How can a helical binder grip a site that mixes greasy and charged groups and is built mostly from loops? On phosphatidylethanolamine-binding protein, the site presents prolines, tryptophans and a methionine alongside lysines, aspartates and an arginine. A binder has to cover the nonpolar surfaces while leaving the charges in contact with water or a suitable partner.

Target sequence: MQLTSPNFADRKPMSREHTCDGKNISPALEWSGVPQGTRSLVLIVDDPDAPDPAHPKMTWVHWVLYNIPATASALPEGVADKDLPEGTLQGINDWKKTGYGGPCPPIGEHRYFHKLYAVDVILPDLMRPTKGKLEKAMDGHVLSKAELVGLYER

Starting binder, a 94-residue minibinder: QSEKERYDKEFKEKVKEALKKFVESGNFEDFEEQFGGLMDELAKRAEENPELEELYKKYQSFQEFAFTLMKEVQDQLDEEKREKLIERIRKALK

All structures and binding outcomes here are computed, not measured. Every mutation is in the binder, whose third helix makes most of the starting contacts while its second helix meets target K96 and K97. Each candidate is made from the baseline, the best design so far, and compared with it.

Binder E72, on helix 3, lies against target K57 and forms a salt bridge with it. Does E72D improve predicted binding?

Result: No, it is roughly neutral, and the baseline stands. Aspartate keeps both the packing and the salt bridge, so a side chain one carbon shorter appears to serve equally well.

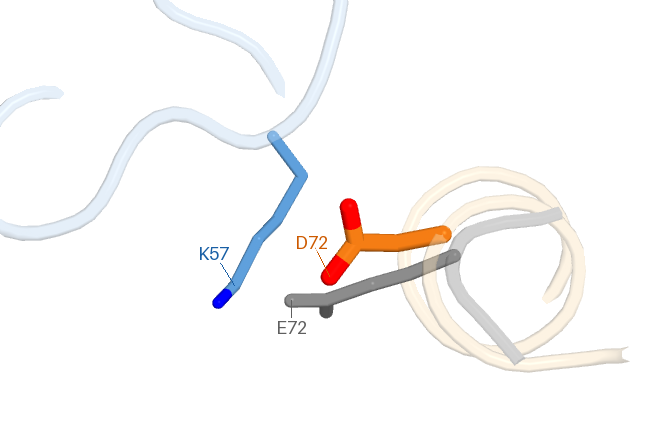
E72D beside target K57, with the old side chain in gray, the new one in orange and target residues in blue. In every panel, a dashed line is a polar contact in that particular model; the discussion ignores those that don't recur across predictions.

Is E72V, which puts a small branched hydrocarbon in place of that same lysine-paired glutamate, likely to strengthen binding?

Result: No, it probably weakens it. Valine still touches target K57 but forms no salt bridge. A nonpolar group may be a poor neighbor for the lysine's charged, hydrated tip.

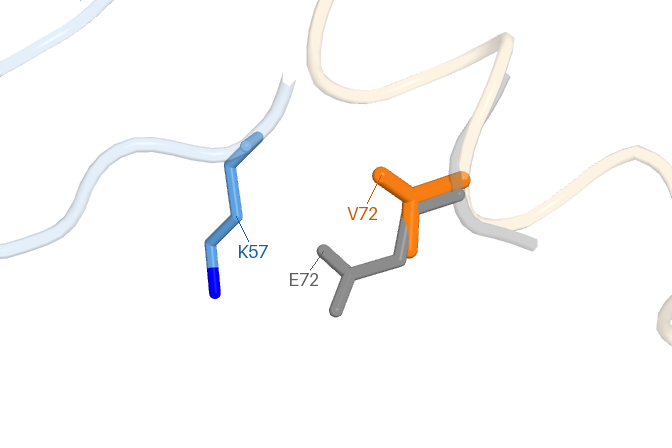
E72V beside target K57.

Binder L69, one helical turn earlier, also rests against target K57. Is the L69A version predicted to be a better binder than the baseline?

Result: No, it is a poorer one. Alanine makes no stable contact with the target, and binder Q60 also loses its packing against target W95. Leucine probably supplies the reach needed to cover the hydrocarbon stem of the lysine.

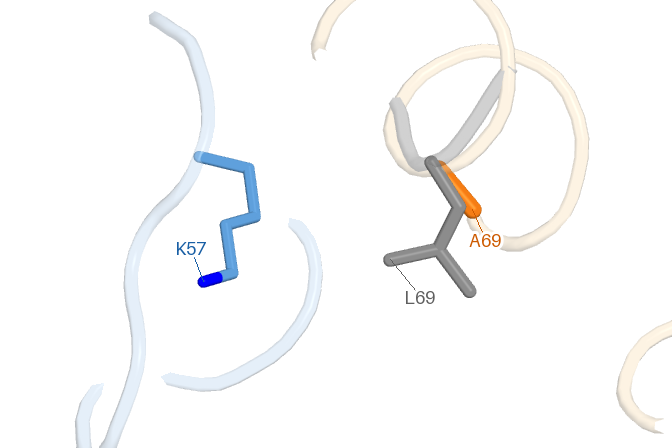
L69A beside target K57.

Binder T68, on helix 3, sits among target A50, P51, M58 and W60. Does T68S improve predicted binding?

Result: Yes, and T68S joins the baseline. Serine keeps the hydroxyl but lacks the methyl group, and it touches only target P51 and M58. The contacts alone do not explain the gain, though a smaller, unbranched residue may let the helix settle more comfortably against this surface.

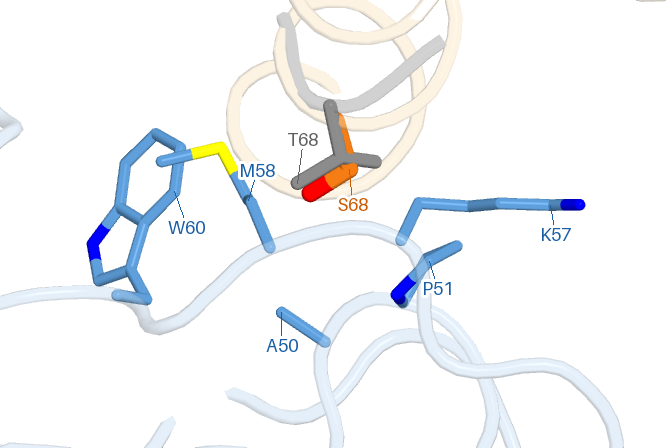
T68S with target A50, P51, K57, M58 and W60.

Binder E64, on helix 3, fits against target A50, W60 and P106, with its negative charge close to that of target D47. Is E64Q likely to strengthen binding?

Result: No, it is probably neutral, so E64 stays. Glutamine keeps the same packing and removes the pairing of like charges. Evidently that apparent repulsion costs little in the prediction, or is offset by something else glutamate offers.

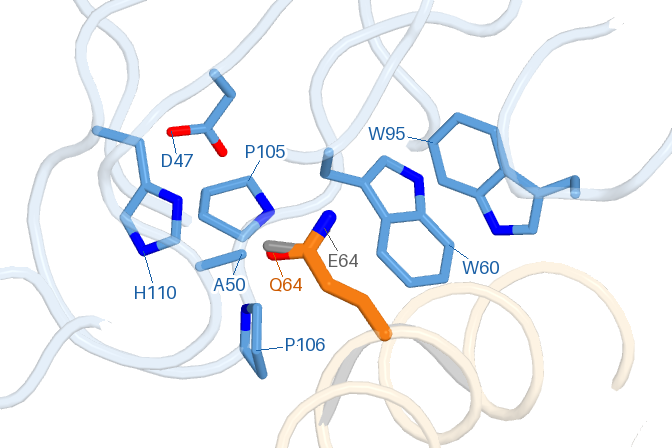
E64Q with nearby target residues, including D47, A50, W60 and P106.

In the current baseline, binder E72 touches target K57 without a steady salt bridge. Is the charge-reversed E72K version predicted to be a better binder?

Result: No, the two are on par, and E72 stays. The new lysine still lies against target K57. Since either charge is tolerated, the earlier loss with valine may have more to do with polarity or shape than with the salt bridge.

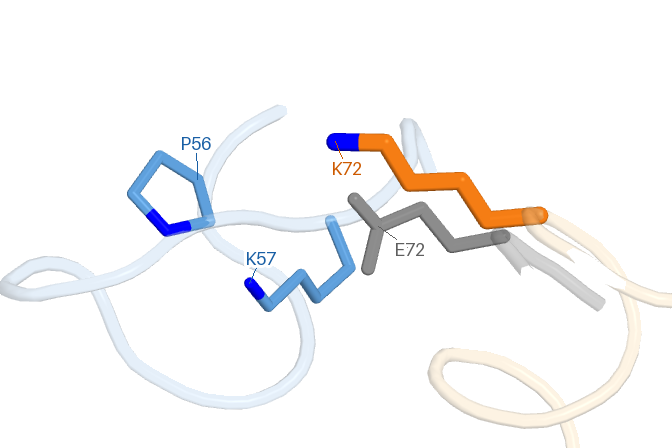
E72K beside target P56 and K57.

Binder E64 packs against target A50, W60 and P106, near the acidic target D47. Does E64R improve predicted binding?

Result: No, it makes it far worse. The candidate no longer adopts a reliable bound arrangement, so its contacts cannot be interpreted. Arginine might seem a natural partner for aspartate, but its long chain and broad charged end are probably too much for a space that accepts glutamate or glutamine.

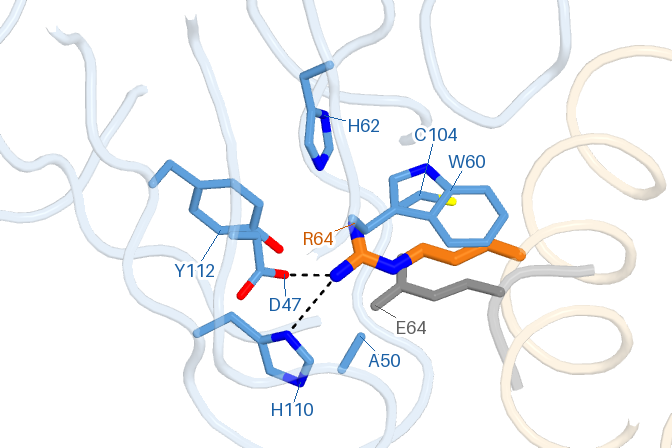
E64R with nearby target residues, including D47, W60, H62, H110 and Y112.

Binder F67, on helix 3, leans on target W60. Is F67W likely to strengthen binding?

Result: No, it probably weakens it. Tryptophan still meets target W60 but finds no additional partner, and binder L69 loses its contact with target K57. The larger ring system may nudge the helix out of its preferred position.

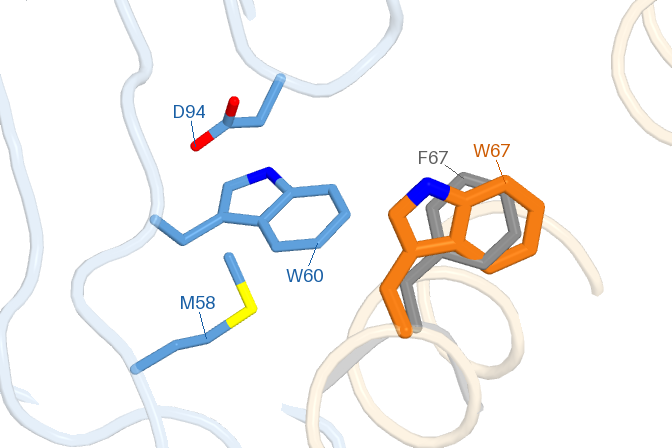
F67W with target M58, W60 and D94.

Binder L69 lies along target K57. Is the L69F version predicted to be a better binder than the baseline?

Result: No, it is a poorer one, even though phenylalanine keeps the contact with target K57 and also reaches target P51. With alanine losing as well, the position seems to suit leucine's intermediate size and flexible shape. An extra contact need not mean a better fit.

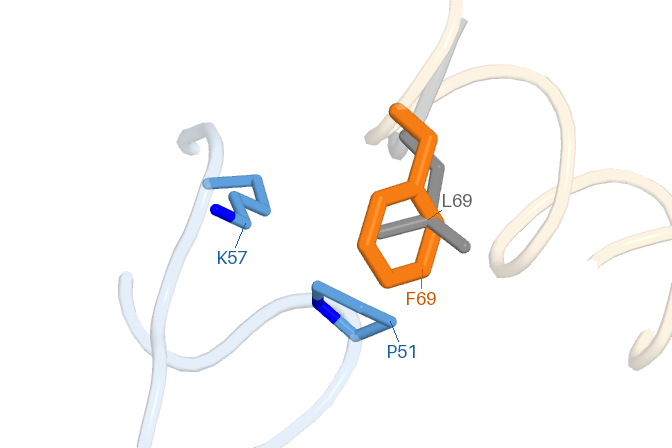
L69F with target P51 and K57.

Binder S25, on helix 1, makes no lasting contact with the target. Does S25E improve predicted binding?

Result: No, it is roughly neutral, and S25 stays. Glutamate makes no lasting contact either, so the added charge is presumably too far from the interface to matter.

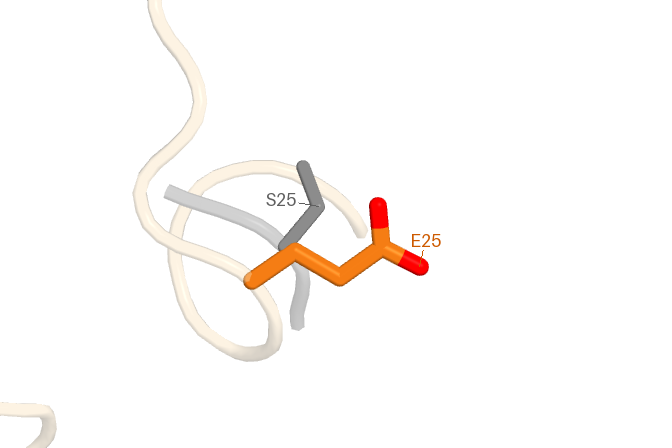
S25E, with no target residue close enough to be drawn.

Binder E72 rests against target K57. Is E72L likely to strengthen binding?

Result: No, it probably weakens it, although leucine still touches the lysine. Both hydrocarbon replacements at this position lose ground, while aspartate and lysine hold level. That pattern suggests a partly exposed spot that prefers a water-friendly side chain.

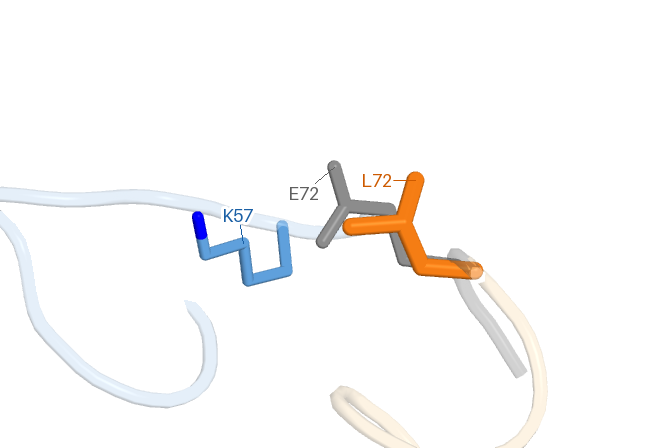
E72L beside target K57.

Binder S61, on helix 3, makes hydrogen bonds to target R154 and to the backbone of target C104. Is the S61M version predicted to be a better binder than the baseline?

Result: No, it is a poorer one. Methionine lies against target P106 and R154 but makes neither hydrogen bond. Nonpolar contact apparently cannot repay the loss of a small hydroxyl placed to satisfy these polar groups.

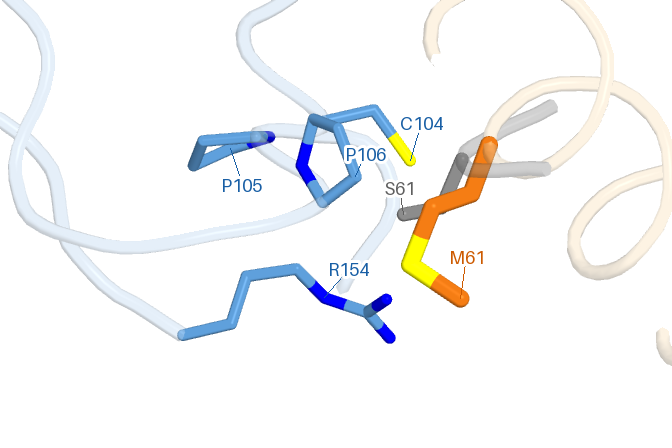
S61M with target C104, P105, P106 and R154.

The ring of binder F67 sits against target W60. Does F67T improve predicted binding?

Result: No, it makes it worse. Threonine still touches target W60, while binder K57 loses its hydrogen bond to the backbone of target C20. A small polar residue probably covers the tryptophan less well. Together with F67W, this points to phenylalanine as a good match in size.

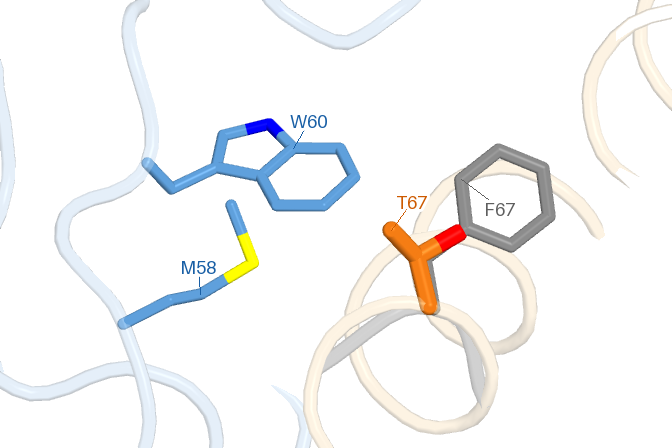
F67T with target M58 and W60.

Binder Y56, on helix 3, forms a hydrogen bond with target K97 in the starting design but only grazes it in the current baseline. Is Y56H likely to strengthen binding?

Result: No, it is probably neutral, so Y56 stays. Histidine has no stable contact with the target, and giving up such a marginal interaction seems to cost little.

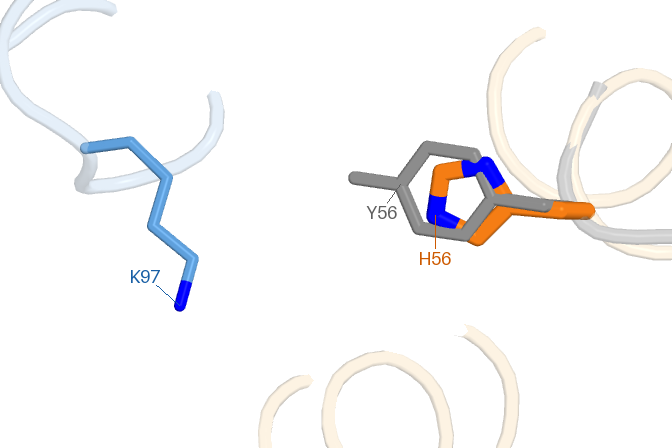
Y56H near target K97.

Binder E32, on helix 2, lies against target K96 and forms a salt bridge with it. Is the E32R version predicted to be a better binder than the baseline?

Result: No, it is a poorer one. Arginine keeps the packing but brings a positive charge close to the lysine's own. That repulsion is a likely cause of the loss.

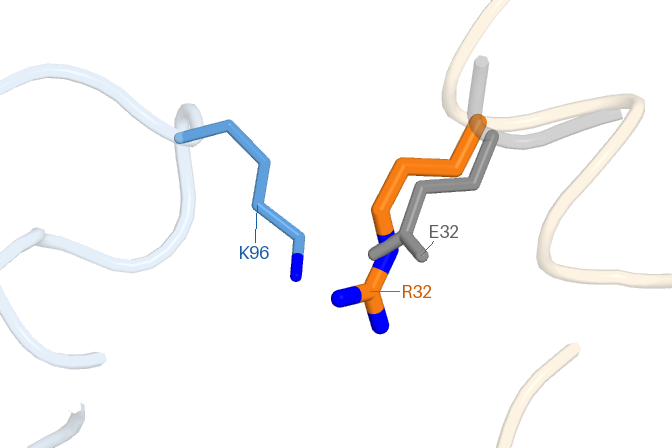
E32R beside target K96.

Binder G36, one turn farther along helix 2, has no side chain and no steady contact with the target. Does G36V improve predicted binding?

Result: Yes, and G36V joins T68S in the baseline. Valine packs against target K96, although binder K57 loses its hydrogen bond to the backbone of target C20. The new side chain probably fills a gap beside the lysine's hydrocarbon stem, and replacing a flexible glycine may also steady the helix.

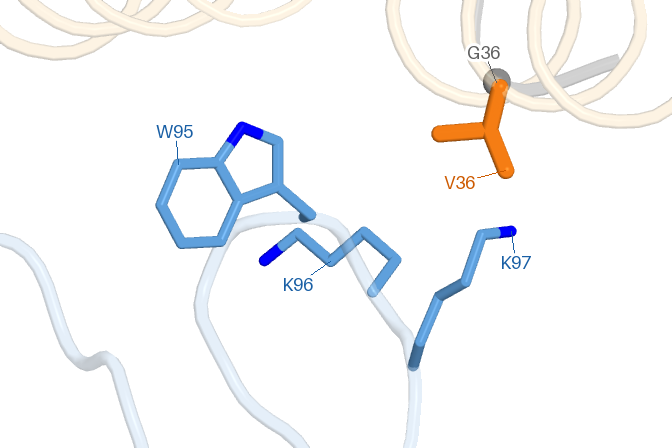
G36V with target W95, K96 and K97.

With V36 now in place, binder L69 still touches target K57. Is L69A likely to strengthen binding in this setting?

Result: No, it probably weakens it again. Alanine loses touch with the target. Elsewhere, binder K57 regains its hydrogen bond to the backbone of target C20, and binder Q60 packs on target W95, but these gains apparently do not make up for the missing leucine.

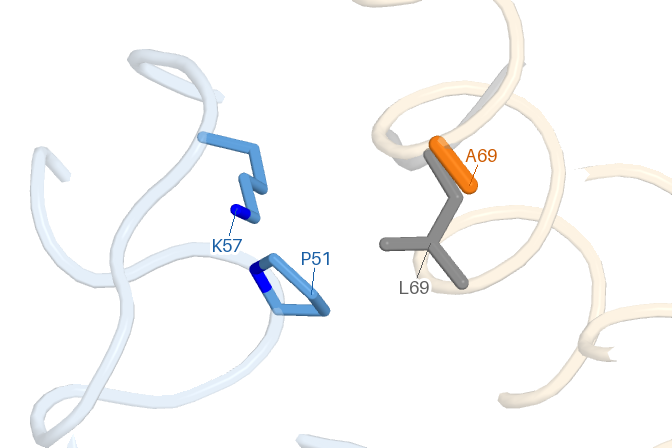
L69A with target P51 and K57.

Binder E32 still packs against target K96 and forms a salt bridge with it. Is the E32Q version predicted to be a better binder than the baseline?

Result: No, they are on par, so E32 stays. Glutamine only brushes target K96. Meanwhile, binder K57 gains contact with target D21, and the positive charge of binder K71 no longer sits close to target K96. These shifts may offset the lost salt bridge, or the bridge may be worth little beside V36.

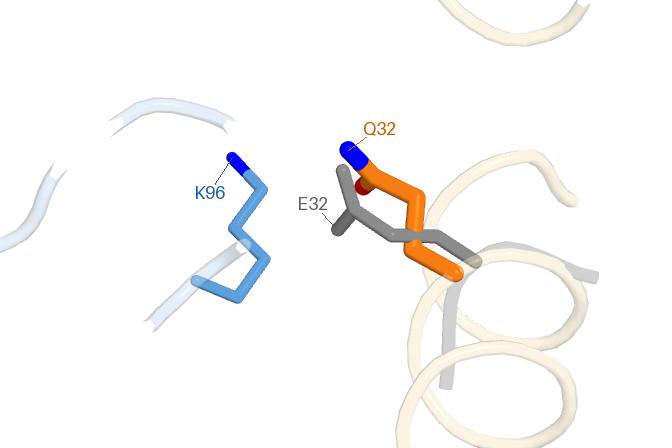
E32Q beside target K96.

The best design overall carries G36V/T68S. It has a confidently modelled interface and is predicted to bind better than the starting design.

Final binder: QSEKERYDKEFKEKVKEALKKFVESGNFEDFEEQFVGLMDELAKRAEENPELEELYKKYQSFQEFAFSLMKEVQDQLDEEKREKLIERIRKALK

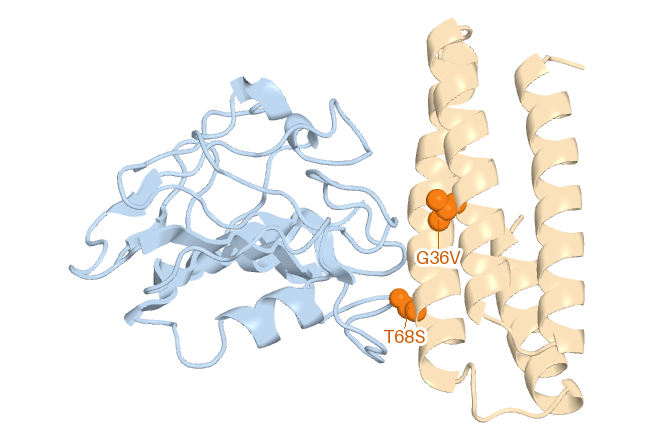
The final complex, with the target in pale blue, the binder in pale orange and the side chains changed by G36V/T68S as orange spheres.

For this target, the predictions favor closely fitted side chains along binder helix 3. They prefer serine at 61, hydrogen-bonded to target C104 and R154, and serine over threonine at 68, against target P51 and M58. Phenylalanine suits position 67 beside target W60, and leucine suits 69 beside target K57. Position 64 accepts glutamate or glutamine, and 72 accepts either charge. Binder F65 also packs against target P51, P106 and I107, though its contribution is untested.

On helix 2, the predictions favor valine at 36 and glutamate or glutamine at 32, all near target K96, while the untested binder D40 pairs with target K97. The changes to avoid are arginine at 32 and especially at 64, methionine at 61, valine or leucine at 72, and the larger or smaller replacements tried at 67 and 69. Throughout, predicted binding seems to depend more on matching size and polarity to each spot than on adding contacts.